# Mutating a nanobody at its interface with a Parcubacteria acylphosphatase

## The starting interface

The starting design was a 121-residue nanobody, modelled against an acylphosphatase from the Parcubacteria group. Predicted structures formed the basis of every binding verdict here, so structures and outcomes alike were computed rather than measured.

Target: MGAAKRLVARVYGEVQGVSFRSFVAKKAWELGLTGFVRNETDGTVYLEAEGEEEKLEDLVAACREGNPYARIRDVRTELGETLKKFEGFTIA

Starting design: QVQLQESGGGVVGPGGSLRLACAFSGRVDLISAAAWFRQTPGEERDFVAAIDGSGGSTSYGDFVEGRFTITRDNAKNTVNLQMNFLKPEDTADYYCAAYSPDNTGKANSYWGQGTQVTVSS

Residues are numbered sequentially along each chain, not by an antibody scheme. The binder lay across a target helix, with Ala35, Phe37, Ala97, Tyr99 and Trp111 gathered around target Trp29. Its framework residues Glu44 and Asp62 formed salt bridges with target Lys26 and Arg21. CDR2 reached the target's C-terminal segment from Glu87 to Ile91, while CDR3 met the loop at Gly32. Each mutant was made from, and compared with, the incumbent, the best design up to that point.

## CDR3 and the edges of the site

Once Y99F+G105K was made, the predicted interaction with the target was undermined. In CDR3, Tyr99 had hydrogen-bonded to the backbone of target Ala28 and Leu33. Phenylalanine still rested on target Trp29 but lacked the hydroxyl for those bonds, while Lys105 reached target Met1. Either mutation could have been responsible.

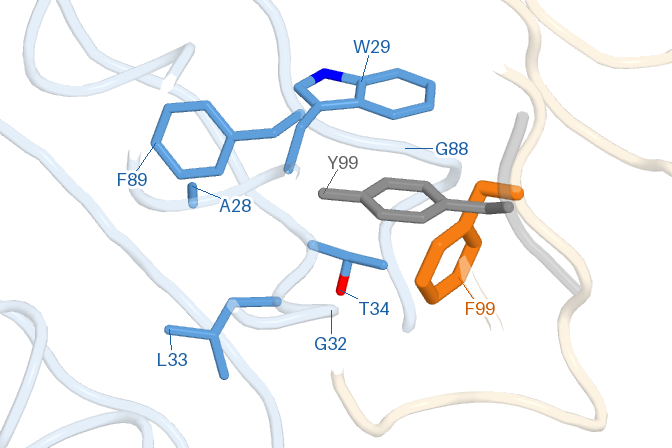
Y99F beside target Ala28, Trp29 and Leu33, with the old side chain gray, the new one orange and target residues blue. In every panel, a dashed line is a polar contact in that particular model; the text follows the consensus of the predictions, so the two can differ.

A33S+A34S+G53P probably left the binder holding the target less tightly. Ser33 in CDR1 gained a hydrogen bond to the backbone of target Glu87, and Ser34 remained marginal. In CDR2, Gly53 lost its backbone bond to Glu87 on becoming proline, which has no amide hydrogen to donate. That loss may have outweighed the gain.

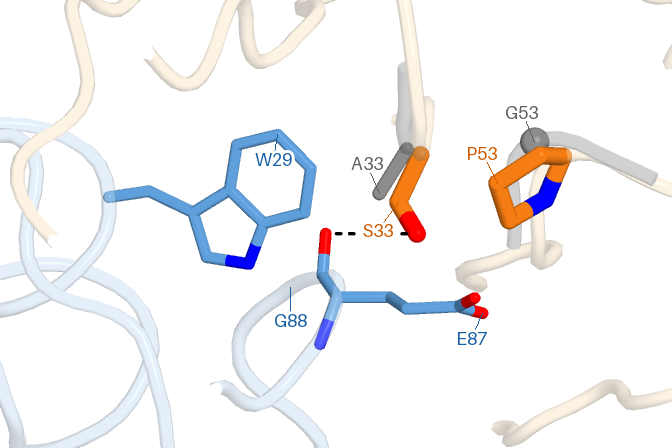
A33S and G53P with target Trp29, Glu87 and Gly88.

With T104N, binding was expected to stay level with the incumbent. Both threonine and asparagine merely grazed the target near its N-terminus, suggesting that this CDR3 position contributed little. The starting design was kept.

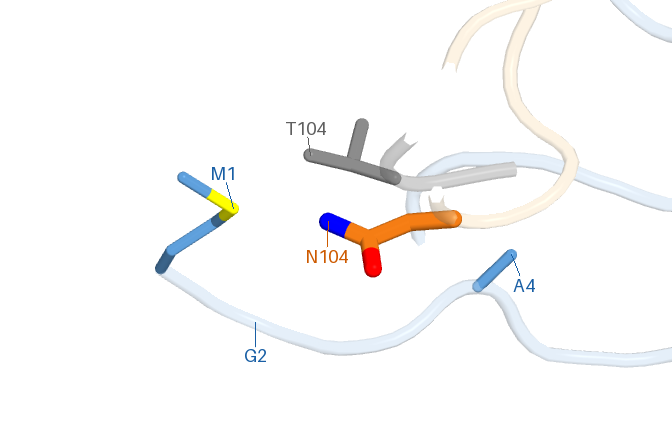
T104N with target Met1, Gly2 and Ala4.

## Around target Trp29 and the C-terminal segment

In the event of A35R, predicted affinity fell sharply. The small Ala35 of CDR1 had sat directly against target Trp29, and the mutant could not be placed reliably on the target. A long, charged side chain presumably found no room there.

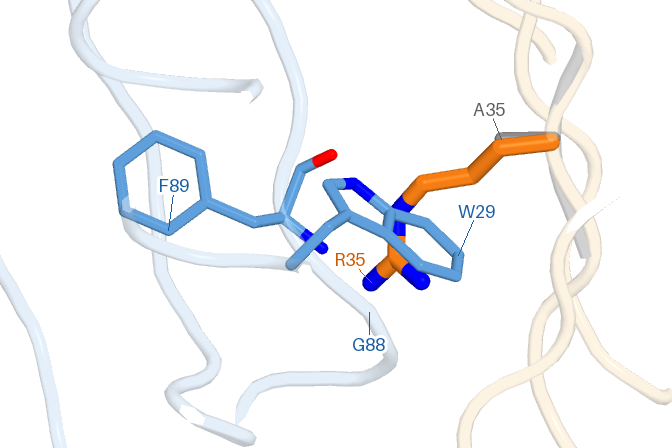
A35R, laid onto the earlier design's pose, with target Trp29, Gly88 and Phe89.

For the modelled complex, S59H was a strongly affinity-reducing change. Like serine, histidine at this CDR2 position touched target Thr90 and bonded to the Ile91 backbone. However, binder Phe37 left target Ala25 and binder Asp52 left target Glu87, so the larger ring may have shifted the binder's seating.

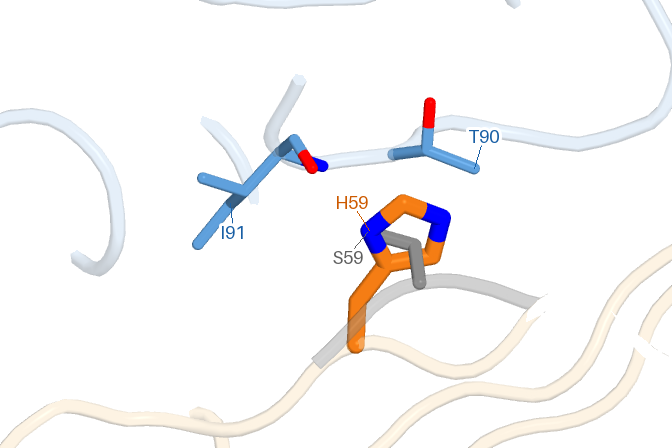
S59H with target Thr90 and Ile91.

Once A34M+Y99D+A107G was introduced, the computed interaction weakened. Asp99 retained only the Trp29 contact from tyrosine's broad footprint on the target. Gly107 lost the backbone bond that alanine had made with target Gly32, and Met34 added no real contact. The thinner CDR3 interface was a plausible cause.

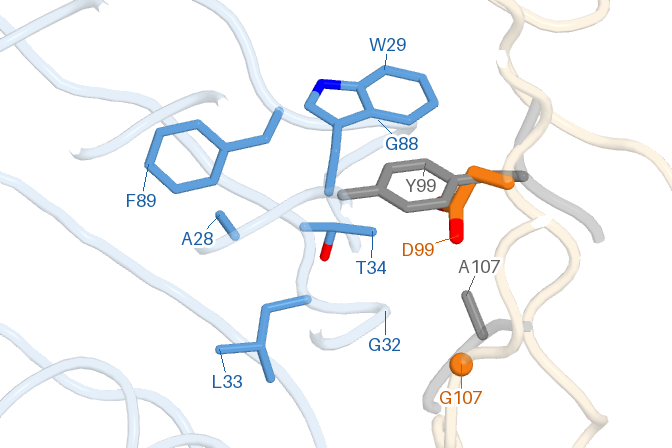
Y99D and A107G with target Ala28, Trp29, Gly32 and Leu33.

A33F left the binder with far weaker predicted binding. Ala33 had only brushed target Trp29, Glu87 and Gly88, yet phenylalanine yielded no dependable model of the complex. The gap beside the alanine was probably too narrow for a ring.

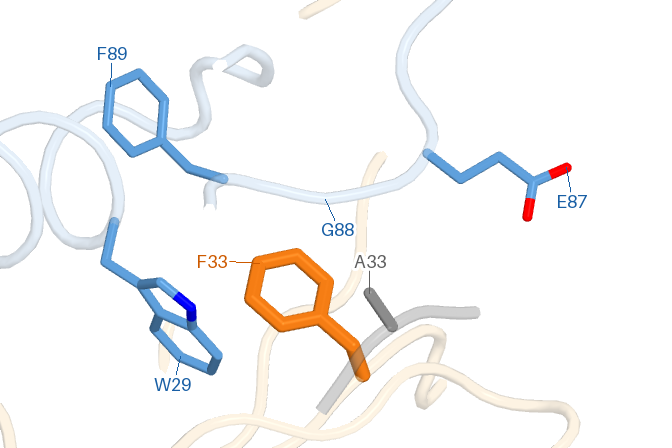
A33F with target Trp29, Glu87, Gly88 and Phe89.

With G53W+Y99D, binding was expected to decrease greatly. Trp53 scarcely met target Glu87, and the backbone bond to that residue passed to binder Ser54. Asp99 bonded to the backbone of target Gly88 but surrendered most of tyrosine's packing. The two effects could not be separated.

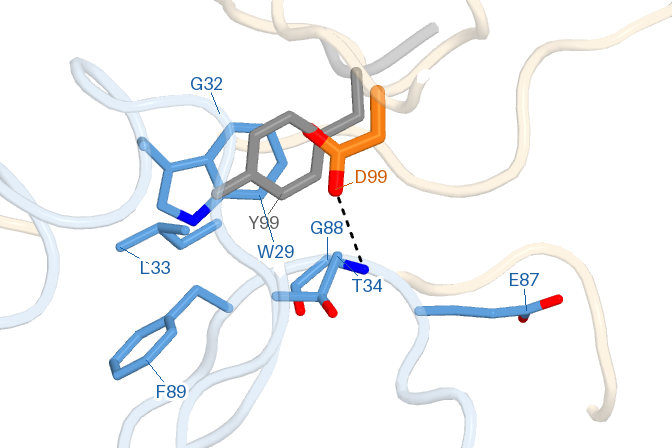
Y99D with target Trp29, Gly32, Thr34 and Gly88.

Under A35H+A97Q+S109T, predicted affinity dropped steeply, and no trustworthy binding arrangement emerged. All three original residues had contacted target Trp29, the alanines by packing and the serine through a backbone-directed hydrogen bond. Enlarging them together likely crowded the tryptophan, consistent with A35R.

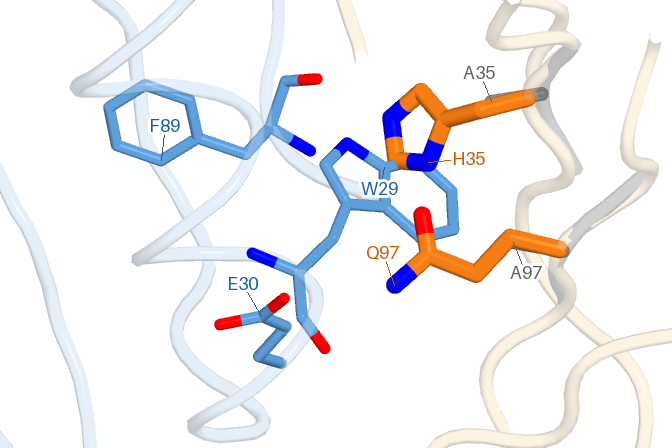
A35H and A97Q, laid onto the earlier design's pose, with target Trp29, Glu30 and Phe89.

## CDR2 at target Glu87 and CDR3 at the helix end

D52G+G105N+S109G was computed to be an affinity-reducing change. Gly52 removed a negative charge near target Glu87, but also the packing against it. Asn105 stayed peripheral, and Gly109 bonded to target Trp29 through its backbone. Binder Trp111 lost touch with that tryptophan, so reduced packing may have cancelled any electrostatic relief.

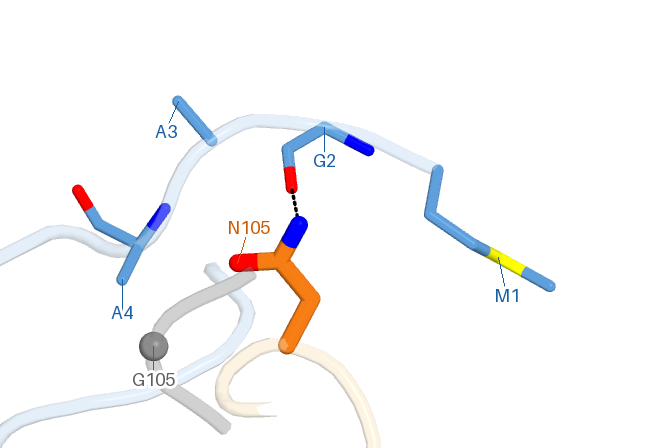
G105N, with the old binder laid onto the new pose, beside target Met1, Gly2, Ala3 and Ala4.

Once Y99D+G105P+S109F was made, the modelled interaction was weakened. Phe109 traded serine's hydrogen bond for packing on target Trp29, Gly32 and Thr34, and Pro105 met target Met1. These gains apparently did not compensate for the lost hydrogen bond and Asp99's reduced footprint.

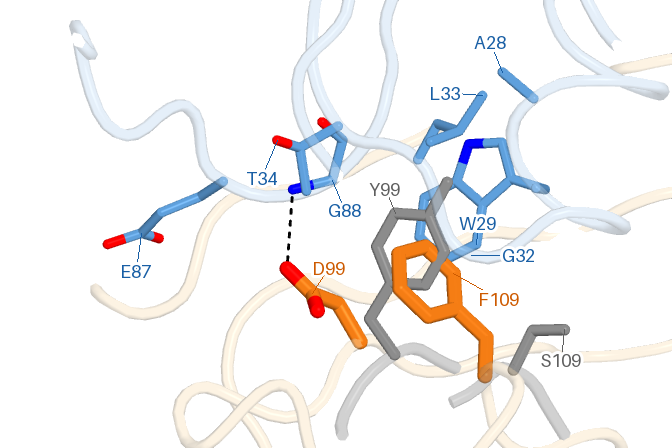
Y99D and S109F with target Trp29, Gly32, Thr34 and Gly88.

D52T+Y99H probably left the binder gripping the target more tightly. Thr52 kept the packing on target Glu87 without aspartate's like charge, plausibly relieving repulsion. His99 kept a ring against target Trp29 and Gly88 but lost tyrosine's hydrogen bonds, which were therefore not indispensable. Neither mutation was tested alone, and both passed into the new incumbent.

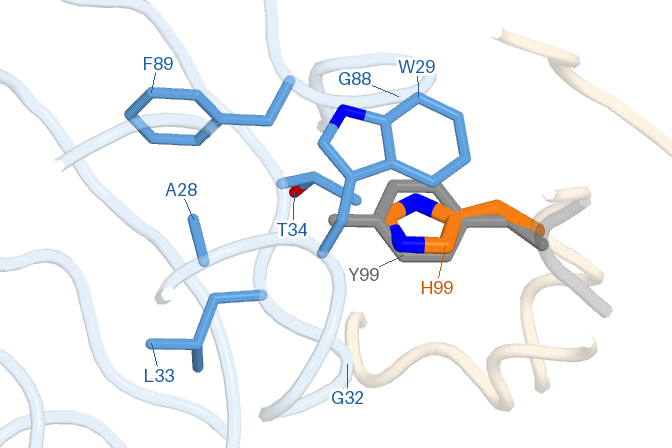
Y99H with target Ala28, Trp29, Leu33 and Gly88.

With A34M+H99F, binding was expected to fall below that of the new incumbent. Phe99 touched more of the target than histidine had, including Leu33, Thr34 and Phe89, while Met34 again hardly engaged. Binder Phe47, however, lost its backbone bond to target Ser22. Wider local packing may have come at the framework's expense.

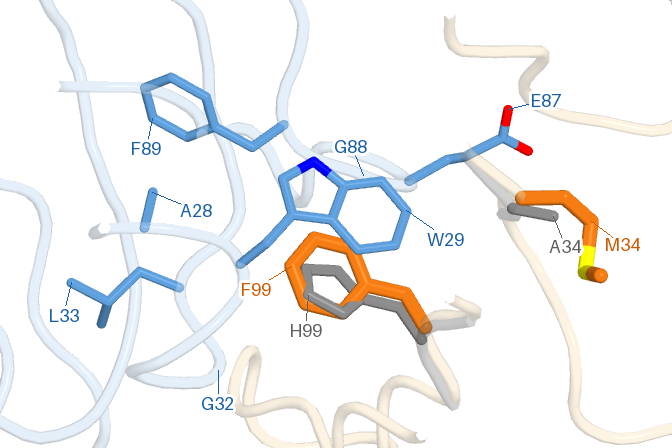
H99F and A34M with target Trp29, Gly32, Leu33 and Phe89.

In the event of S109F alone, predicted affinity decreased. The ring replaced serine's bond to the target Trp29 backbone with packing from Trp29 to Thr34. Meanwhile, binder Asp46 and Phe47 lost their bonds to target Ser22, and binder Phe37 left target Ala25. In this setting, the ring seemed to unsettle the framework's hold on the helix.

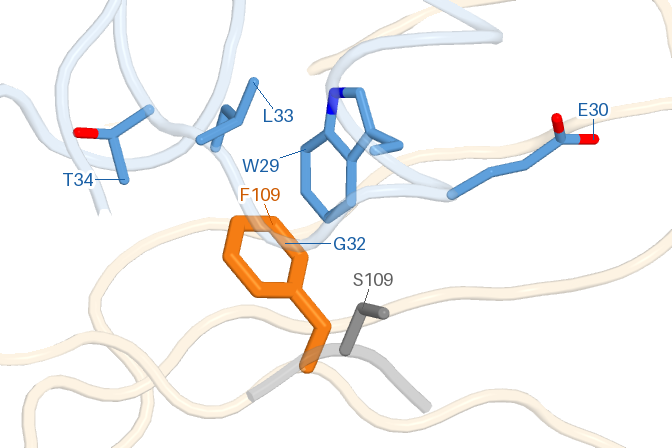
S109F with target Trp29, Gly32, Leu33 and Thr34.

## CDR3 along target Trp29 to Thr34

For the modelled complex, A107R was an affinity-enhancing change. Alanine had made a backbone bond with target Gly32, whereas arginine bonded to the backbones of both Gly32 and Glu50 and lay against Thr34. Neighbouring binder Lys106 gained a salt bridge with target Glu52. Arginine's reach and hydrogen-bond donors appeared to suit this edge, and it joined the incumbent.

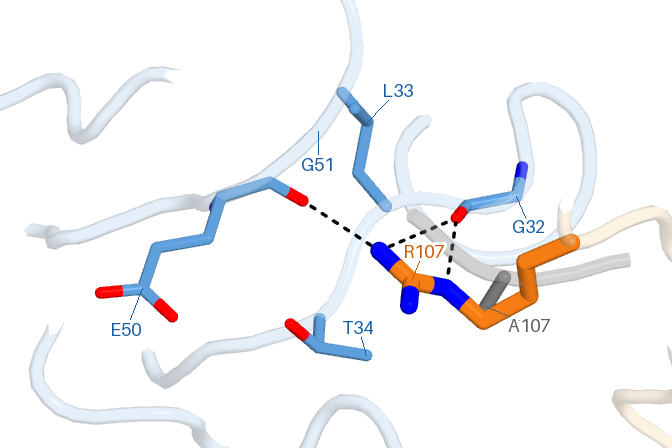
A107R with target Gly32, Thr34 and Glu50.

Once A98W was made, the predicted interaction was severely undermined. Tryptophan, like alanine, only skimmed target Trp29, although binder Arg107 lost its bond to target Gly32. The contacts did not explain so large a fall; the bulk may have disturbed the base of CDR3.

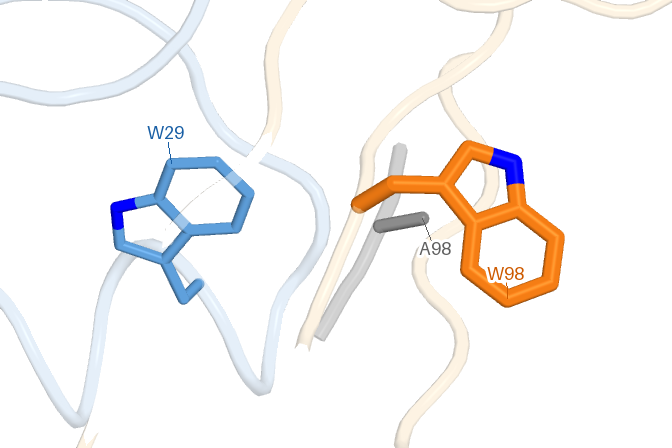
A98W with target Trp29.

G53T+A97P+R107G probably left the binder holding the target much less tightly. Thr53 lost the backbone bond to target Glu87, and Gly107 gave up arginine's bonds and packing, while Pro97 still touched target Trp29. Losing anchors in both CDR2 and CDR3 was a likely reason.

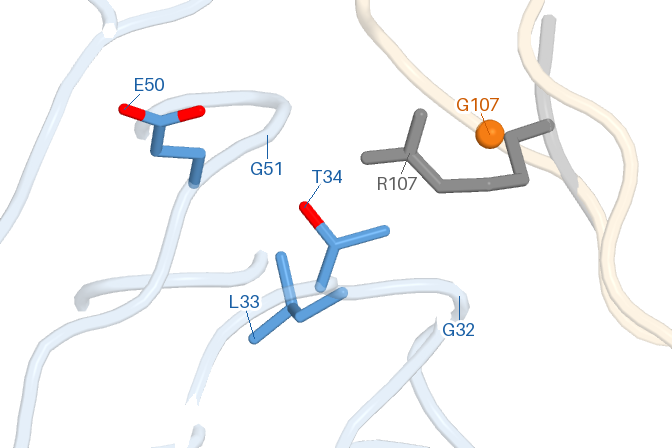
R107G with target Gly32, Thr34 and Glu50.

With P101L+T104N+S109F, binding was expected to increase over the incumbent, and all three mutations were kept. Leu101 made no lasting contact, and Asn104 only grazed target Met1. Phe109 replaced serine's bonds to the backbone of target Trp29 and Glu30 with packing on both, this time without costing the Ser22 bond. Binder His99 gained a bond to the Trp29 backbone. Since S109F alone had fared worse, Arg107 or the accompanying mutations may have changed how the ring was accommodated.

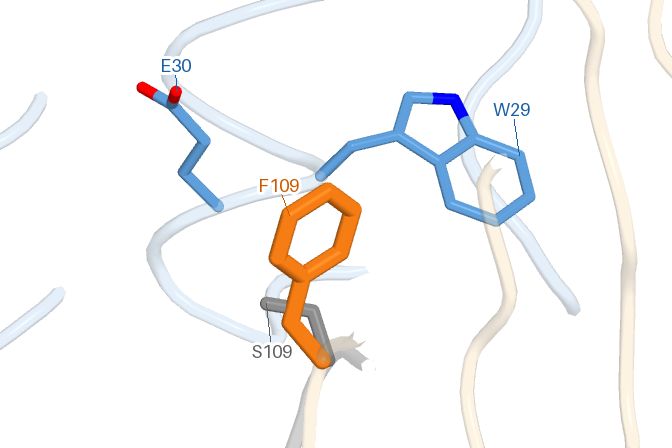
S109F with target Trp29 and Glu30.

## The resulting design

The best design overall carried D52T+Y99H+P101L+T104N+A107R+S109F. It was predicted to bind far better than the starting design, and its interface was modelled with confidence.

Its sequence: QVQLQESGGGVVGPGGSLRLACAFSGRVDLISAAAWFRQTPGEERDFVAAITGSGGSTSYGDFVEGRFTITRDNAKNTVNLQMNFLKPEDTADYYCAAHSLDNNGKRNFYWGQGTQVTVSS

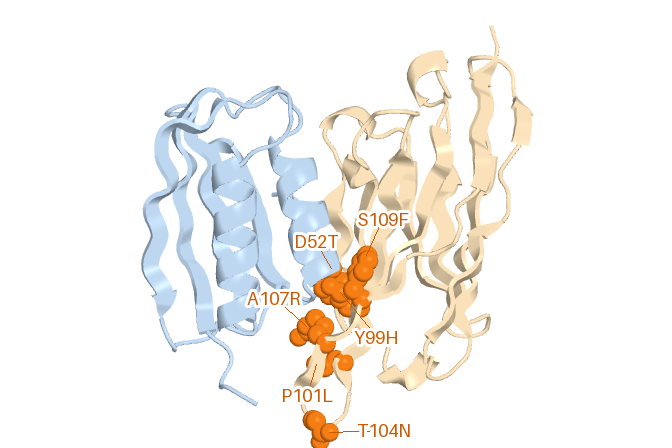
The whole final complex, with the target pale blue, the binder pale orange and side chains that differ from the start as orange spheres.

## What the target wants from a binder

The predictions favored a close fit around target Trp29, with small side chains at binder positions 33, 35 and 98 and rings at 37 and 99. The best design had histidine at 99, whereas every mutant with aspartate or phenylalanine there lost ground, always alongside other mutations. Phenylalanine at 109 was favored only in combination.

Near the target's C-terminus, the models preferred Gly53 for its backbone bond to Glu87, a small Ser59 against Thr90 and Ile91, and, less certainly, a neutral Thr52 that preserved packing. Arginine at 107, beside target Gly32 and Thr34, was the only gain traced to a single mutation. The binder's framework supplied further anchors, with Phe47 on target Ser22 and the acidic Glu44 and Asp62 paired with target Lys26 and Arg21.

The predictions argued against forcing bulk into the snug positions, against stripping CDR3 of its packing, and against local gains that loosened the framework's hold on the target helix.